# A nanobody against a VanZ-like protein

The target is a bacterial VanZ-like domain-containing protein.

Target sequence: MCHNVLMNKIVLWFLTLSWASLTFYLTTIPNFHPSNDTFVSWLLSNGGHFFFFGVIAILIPVKKYYAISLTSLYGLAIEFIQRGIPGRSFGLSDWALDTLGAITFLFLLKKLQSKP

Starting nanobody, numbered sequentially along its chain: QVKLEESGGGLVQAGGSLRLSCAASERFSIDYNMAWFRQAPGAEREFVAVINDDGTITYYADSVKGRFTISRDNAKVTVYLQMNNLKREDTAVYFCAVRLYRLGLRRAEDADYWGQGTQVTVSS

The two are predicted to dock like this:
Amino acid sequence: MCHNVLMNKIVLWFLTLSWASLTFYLTTIPNFHPSNDTFVSWLLSNGGHFFFFGVIAILIPVKKYYAISLTSLYGLAIEFIQRGIPGRSFGLSDWALDTLGAITFLFLLKKLQSKP
Amino acid sequence: QVKLEESGGGLVQAGGSLRLSCAASERFSIDYNMAWFRQAPGAEREFVAVINDDGTITYYADSVKGRFTISRDNAKVTVYLQMNNLKREDTAVYFCAVRLYRLGLRRAEDADYWGQGTQVTVSS
């Protein structure tokens, strides 16, 4: 039993760090243009923030309020880093989406886990 | 190592009430769900009730709905089972279970920790 609990925690941290690394890579690509279509570009940029940071929050194996706080701080740190990357800038709206994604995904996960 | 200790079991007449408690020996550093299971002689361990980490979501087996109430006290790392209007078919060993992280706890194989159990016997 203790062996299985430790293995689950290790797997969750591995997934969290892997996903966070992917998120970091995607948010730091210089001159990022995900699509030529204005609507699709908007959807991928805003949806990407909401989705990727939402996934981070549900993966982190800590209490949910710490998961939200850590995810939001990570998003804010990325926004500051983007100030030094060509074609990227600090965006309060992107940071807000990161935090909203974290909160929403944890709320939805709780709702899904409560159903048979 | 974390230990779960059940208490409150015993002998009670049909229609009576009992309140079970289960306390963990240590705090958990991550969210956790708590549940009660029971096992009658010669039967498989069956789900009774579950409560999520902040106590906002509960679920009950159909056989106990309306009679049993699960609650928790996170400051004491304790889960409770209030059992009212007890019936002879409620006679079983009652086990406390915990699952770490935000996953559900409906099946016995989902549990990360088990208590040793407390006997509940309902007489006619």

Every structure and outcome here is a computed prediction, and none was checked by experiment.

## The CDR loops around target P61

Step 1 made the mutations D31W, Y101I and Y113L in the nanobody. D31, in CDR1, lay against target K63 and hydrogen-bonded to the K64 backbone. Y101, in CDR3, covered target L12 and P61 and bonded to the backbone of I58 and L59, while Y113 grazed V5. The variant scored far below the starting design and could not be placed reliably, perhaps because two well-connected residues went at once.

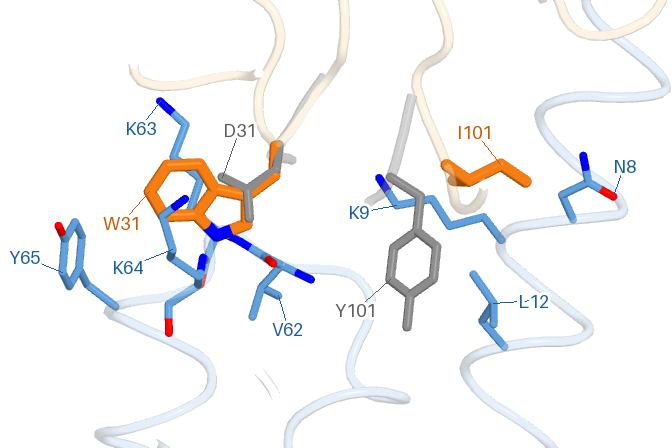
Y101I and D31W, laid onto the earlier pose near target L12, K63 and K64, with old side chains gray, new ones orange and target residues blue. Each close-up shows one of several predicted models, with close polar atoms joined by dashes; the text counts only contacts that most of the models share.

Step 2 combined Y101M with Y59I, at a CDR2 tyrosine resting on target P116, and L103E, at a leucine brushing target Q113. It scored below the incumbent, still the starting design. Its binding mode was uncertain, though the loss of two contacting rings was a plausible cause.

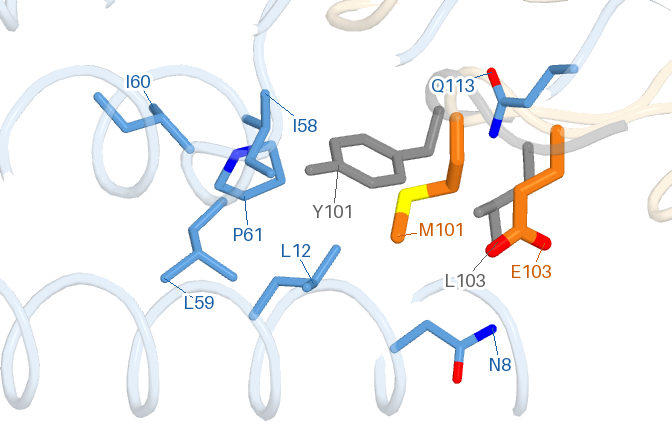
Y101M and L103E near target L12, P61 and Q113.

In step 3, F28Y and L103F changed residues that only skimmed target K63 and Q113, respectively. The result fell far below the incumbent, with no dependable pose. Such faint original contacts did not explain the drop.

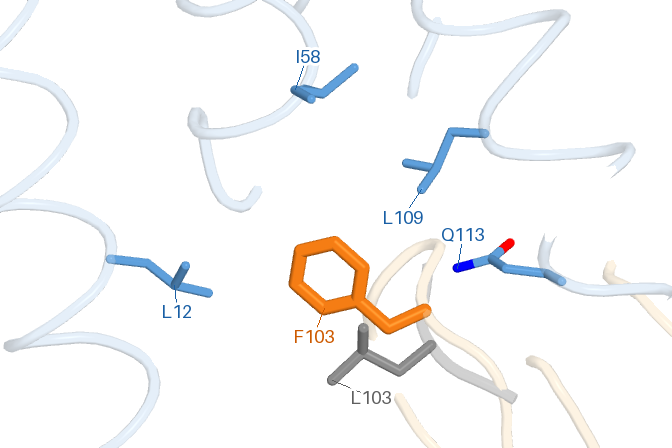
L103F among target L12, I58, L109 and Q113.

Step 4 returned to the first three positions with D31S, Y101E and Y113D, replacing the contacts to target K63 and K64, the L12–P61 surface and V5. This scored below the incumbent and left the pose unresolved. A carboxylate at 101 was probably a poor match for leucine and proline.

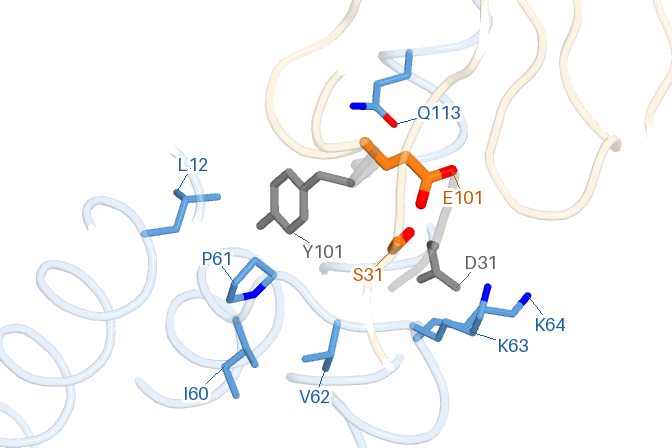
Y101E and D31S beside target L12, P61, K63 and K64.

Step 5 paired Y101W with I30E, at a CDR1 isoleucine touching target P61 and V62. The pair scored above the incumbent and replaced it. E30 formed a salt bridge with target K9 while still touching V62. W101 spread across L12, I58, L59 and P61, keeping the bond to the I58 backbone. Charge pairing, a broader ring or both could have helped.

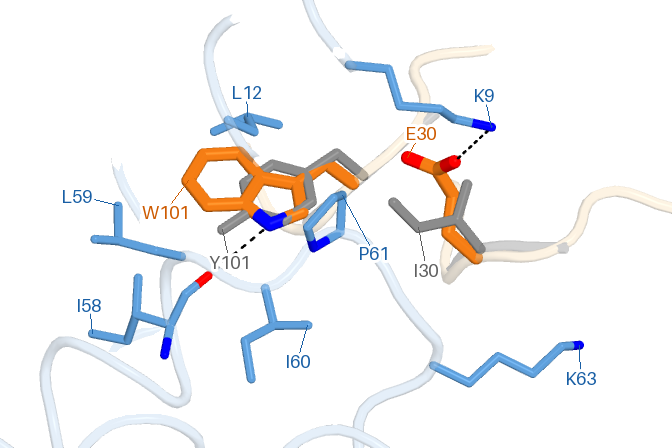
Y101W and I30E with target K9, L12, I58, L59 and P61.

## The target's lysines and C-terminal tail

Step 6 introduced F28E, E30W and R106E. F28 was marginal at target K63, E30 held the K9 salt bridge, and R106, in CDR3, bonded to the backbone of target Q113 and K115 and leaned on P116. The score was far below the incumbent's, and no clear pose emerged. Glutamate cannot donate arginine's hydrogen bonds, and tryptophan cannot form a salt bridge, so either loss may have mattered.

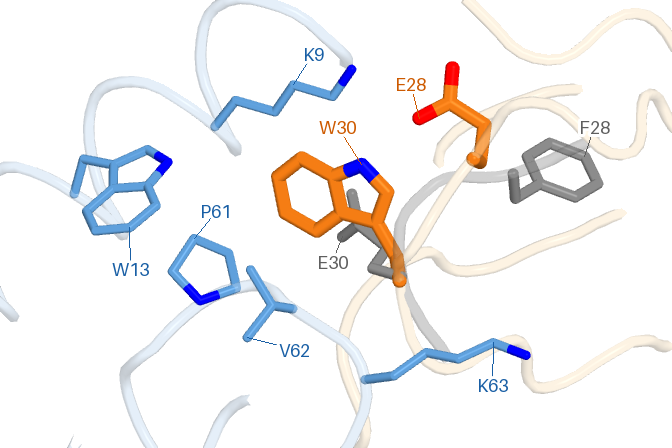
E30W and F28E near target K9, V62 and K63.

Step 7 lengthened the acid beside target K63 and K64 with D31E, and applied I57H to a CDR2 residue lying against target K110 and S114. It scored far below the incumbent, without a trustworthy placement. Keeping the charge at 31 was not enough here, although the histidine may have been responsible.

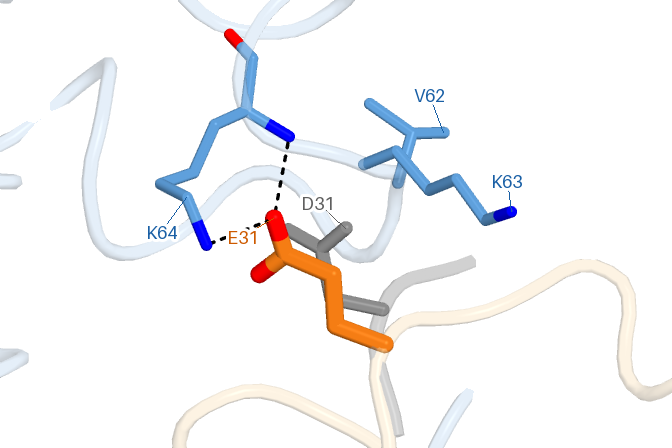
D31E beside target V62, K63 and K64.

Step 8 brought E30D at the K9 salt bridge, N33G at a residue grazing target Q113, and R106Y at the target's tail. This variant came in below the incumbent. D30 kept the bridge but lost V62, and G33 made no lasting contact. Y106 bonded to the Q113 backbone but only rested against K115 and P116. W101 also lost target I58 and L59, so the cost may have been spread across the interface.

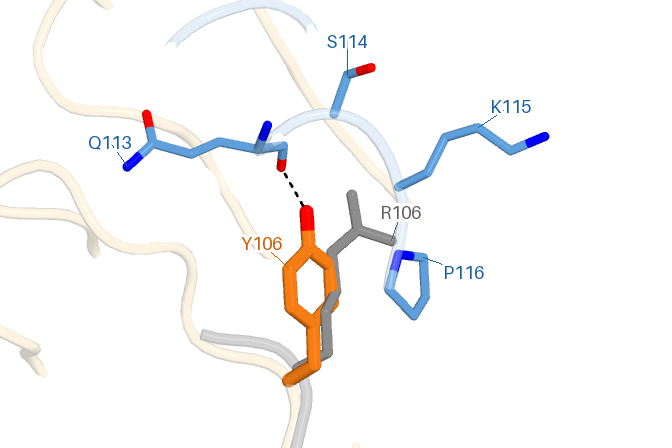
R106Y along target Q113, S114, K115 and P116.

## CDR3 and the backbone from target I58 to V62

Step 9 tried S29E, W101Y and R102H. S29 lightly touched target K9, V62 and K63, and W101 covered the L12–P61 surface. R102 bonded to the backbone of target I58, I60 and V62, lay along L106 and L109, and bonded to Q113 through its own backbone. The variant scored far below the incumbent and had no settled pose. Histidine probably lacked the reach and donors to replace that arginine.

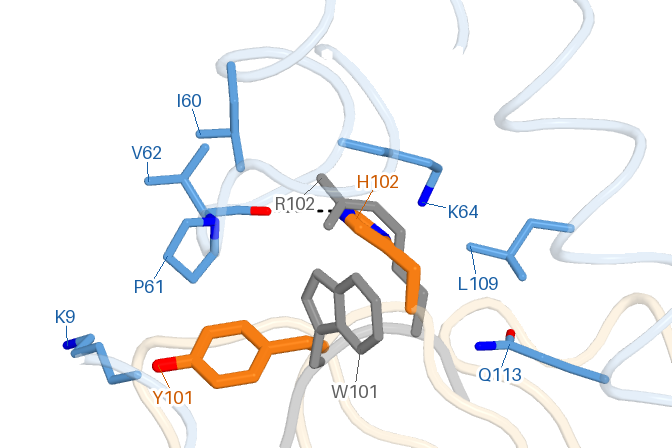
R102H and W101Y near target I60, P61, V62 and L109.

In step 10, D31T altered the contact with target K63 and K64, and T56Y replaced a CDR2 threonine hydrogen-bonded to target K110. Together they scored far below the incumbent, with the pose in doubt. Lost charge at 31 or added bulk at 56 could each have disturbed this lysine-rich surface.

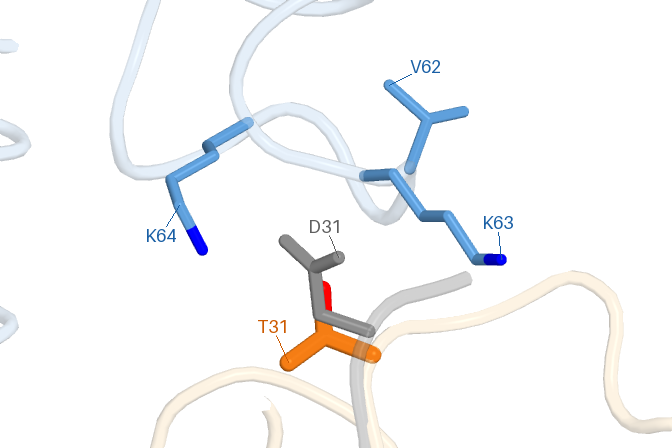
D31T next to target V62, K63 and K64.

Step 11 applied S29V to the lightly engaged serine, and R102F and R106F to the arginines bonded to the target's I58–V62 stretch and tail. It scored below the incumbent. The nanobody shifted, F102 just reached target N8, and V29 and F106 had no stable partners. E30 left target K9 and, like D31, paired with K63. Phenyl rings cannot donate hydrogen bonds to backbone carbonyls, which likely freed the loop to move.

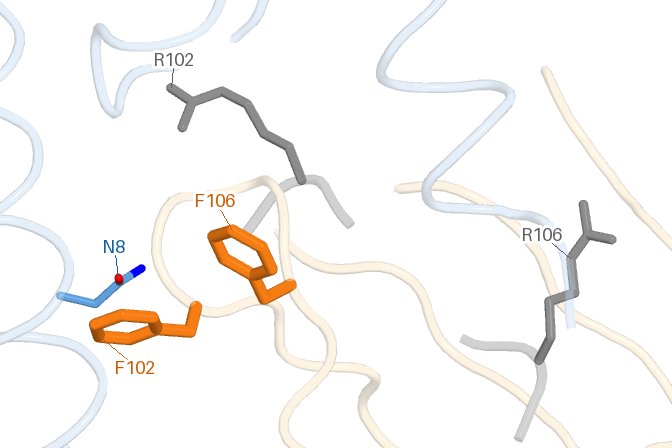
R102F and R106F near target N8, with the old binder laid onto the new pose.

## The N-terminal helix and the tail

Step 12 made E30Y, W101F and G104R. E30 paired with target K9, W101 spanned target L12, I58, L59 and P61, and G104 hardly met Q113. This scored far above the incumbent, and all three mutations were carried forward.

Y30 hydrogen-bonded to K9 and lay against it and P61. F101 nestled among V5, N8, K9, L12 and P61, while R104 bonded to the backbone of K115 and P116. Nanobody L100 and L103 picked up target V5 and N8, although R102 lost I58 and L109. The gain plausibly came from gripping the N-terminal helix and the tail together.

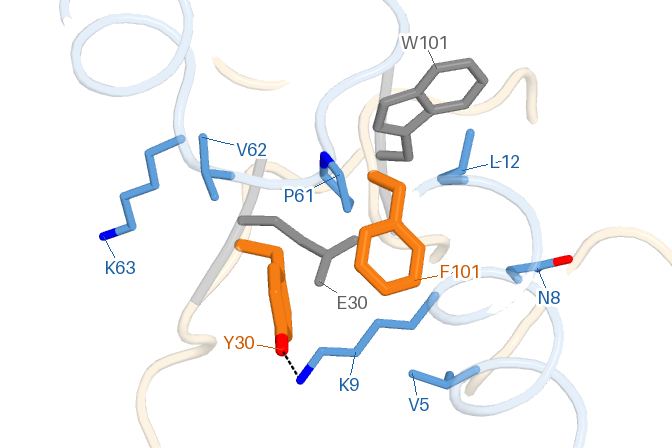
W101F and E30Y against target V5, N8, K9, L12 and P61.

Step 13 coupled Y59K, at the tyrosine on target P116, with R107K, at a residue with no regular target contact. It landed far below the incumbent. K59 touched target S114 and bonded to its backbone, and K107 remained unengaged. Losing the ring against proline, or adding a positive charge near the target's lysines, may have outweighed the new bond.

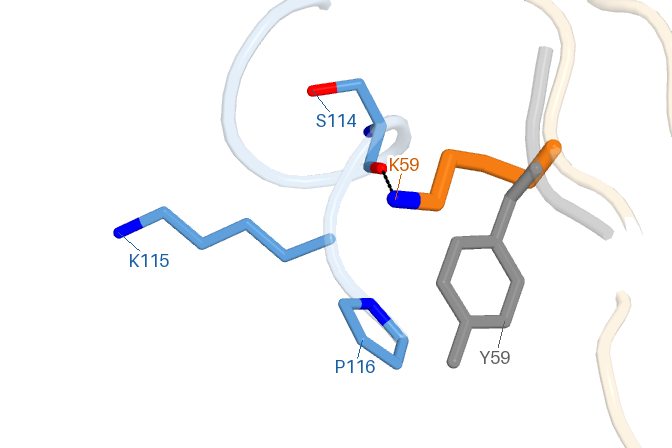
Y59K beside target S114, K115 and P116.

Step 14 comprised Y30G, D54L and D112S. Y30 engaged target K9 and P61, D54 in CDR2 formed salt bridges with target K64 and K110, and nanobody D112 touched V5. The variant scored far below the incumbent and could not be positioned with confidence. Removing a ring and two acids probably cost both packing and charge complementarity.

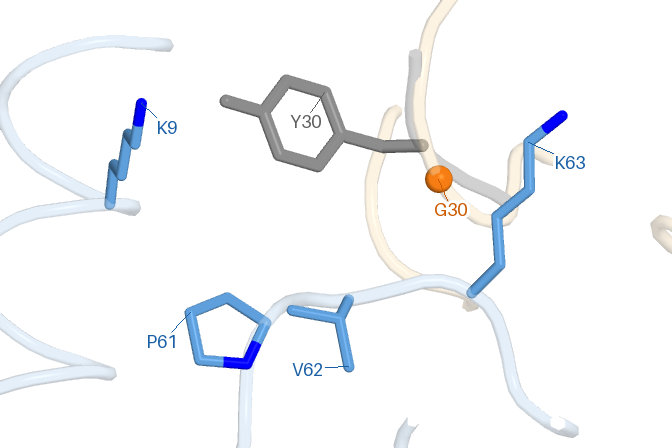
Y30G, laid onto the earlier pose, near target K9, P61, V62 and K63.

Step 15 tested Y30I, F101Y and R104P, changing the two rings around target K9 and P61 and the arginine on the tail. Its score fell far below the incumbent's. I30 touched only V62, and Y101 kept the phenylalanine's partners except V5. P104 rested on Q113 without the arginine's hydrogen bonds, and nanobody R106 lost its bond to Q113. A looser hold on both helix and tail was a likely reason.

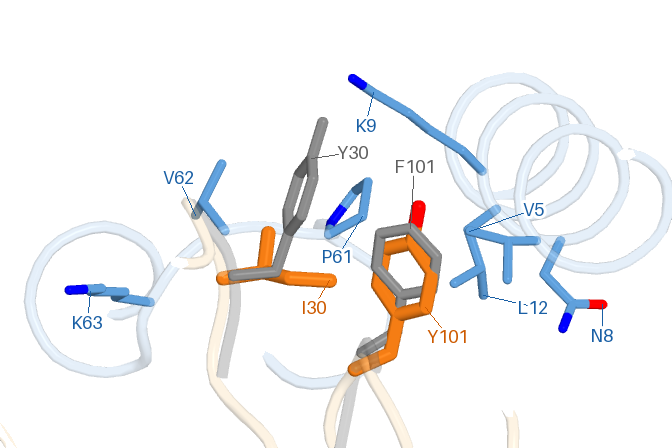
F101Y and Y30I near target V5, K9, L12, P61 and V62.

In step 16, S29D changed a serine grazing target K63, while L100A and L103F changed leucines touching target V5 and N8, respectively. The combination scored above the incumbent and took its place. D29 formed a salt bridge with K9, as Y30 gave up K9 and P61. A100 still touched V5, F103 reached L12, and R102 regained I58 and L109.

The new bridge and repacked CDR3 probably outweighed Y30's losses. L103F had also appeared in step 3, so its value may have depended on the accompanying residues.

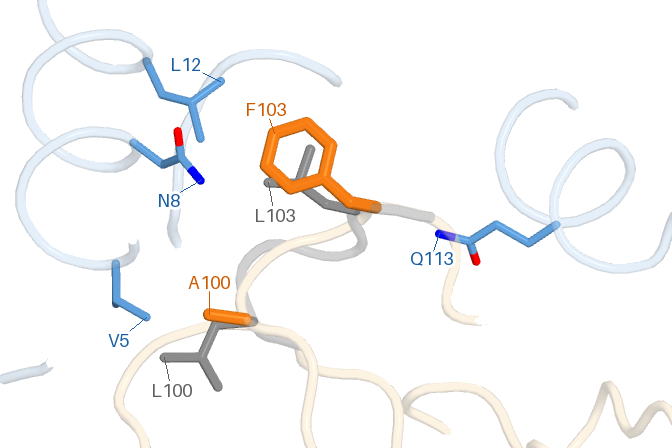
L103F and L100A with target V5, N8, L12 and Q113.

Step 17 put D29L at the K9 salt bridge, F101Y at the ring between the target's helix and P61, and R106I at the arginine bonded to target Q113 and K115. It scored far below the incumbent. L29 merely brushed V62 and K63, and I106 had no consistent contact. Y101 traded packing against V5 for a bond to its backbone, and F103 lost L12. Giving up two polar anchors likely contributed.

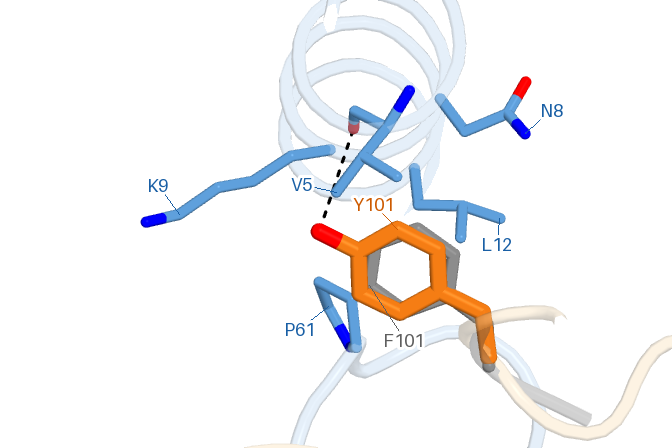
F101Y among target V5, N8, K9, L12 and P61.

Step 18 joined R102D, at the arginine bonded to target I58, I60 and V62, with D112Y, at the aspartate touching V5. The pair scored far below the incumbent. The pose moved, and both new side chains bonded to target N8, with Y112 still on V5. D102 kept its main-chain bond to Q113 but lost the I58–V62 stretch, presumably because a short acid cannot donate to those carbonyls.

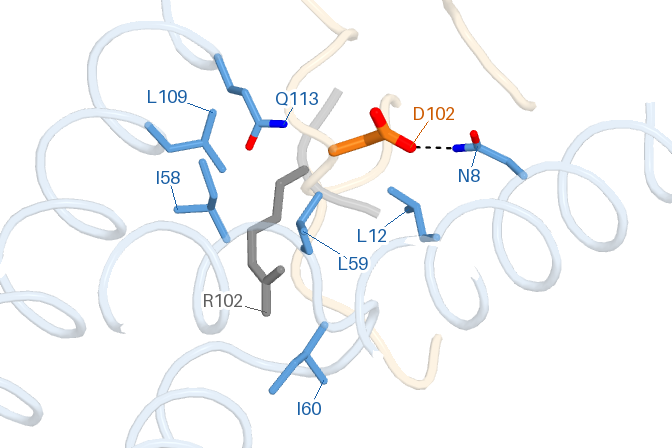
R102D near target N8, I58, I60, L109 and Q113.

Step 19 made F101L and Y113D. F101 touched target V5, N8, K9, L12 and P61, while nanobody Y113 lay against C2 and V5 and bonded to the C2 backbone. The variant scored far below the incumbent. L101 retained only P61, and D113 disengaged. Without the two rings, the nanobody apparently lost much of its hold on the N-terminal helix.

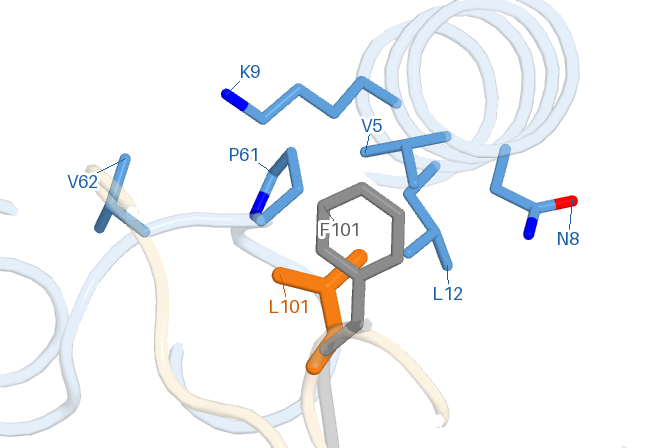
F101L near target V5, N8, K9, L12 and P61.

## The interface as a whole

The best design came from step 16 and carried S29D, I30Y, L100A, Y101F, L103F and G104R. It scored far above the start, with a confidently predicted interface.

Final nanobody: QVKLEESGGGLVQAGGSLRLSCAASERFDYDYNMAWFRQAPGAEREFVAVINDDGTITYYADSVKGRFTISRDNAKVTVYLQMNNLKREDTAVYFCAVRAFRFRLRRAEDADYWGQGTQVTVSS

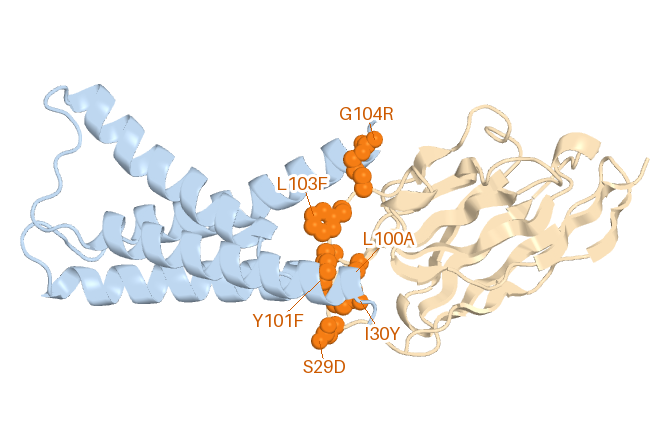
The final complex, with the target pale blue, the nanobody pale orange and the side chains that differ from the start as orange spheres.

Every step changed several residues, so these preferences remain inferences. The predictions favor an aromatic ring at nanobody position 101, best represented by phenylalanine between the target's N-terminal helix and P61. Around it, F103 covered target L12, while Y30, A100 and Y113 met V5. They also favor arginine at 102 for the backbone of target I58, I60 and V62, and arginines at 104 and 106 for the tail's backbone, with Y59 against P116.

The target's lysines were matched by short acids: nanobody D29 with K9, D31 beside K63, and D53 and D54 with K64. Nanobody T56 and I57 met K110. The predictions argue against non-aromatic residues at 101, against replacing D31, Y59 or the three contacting arginines, and against removing the acids that face those lysines.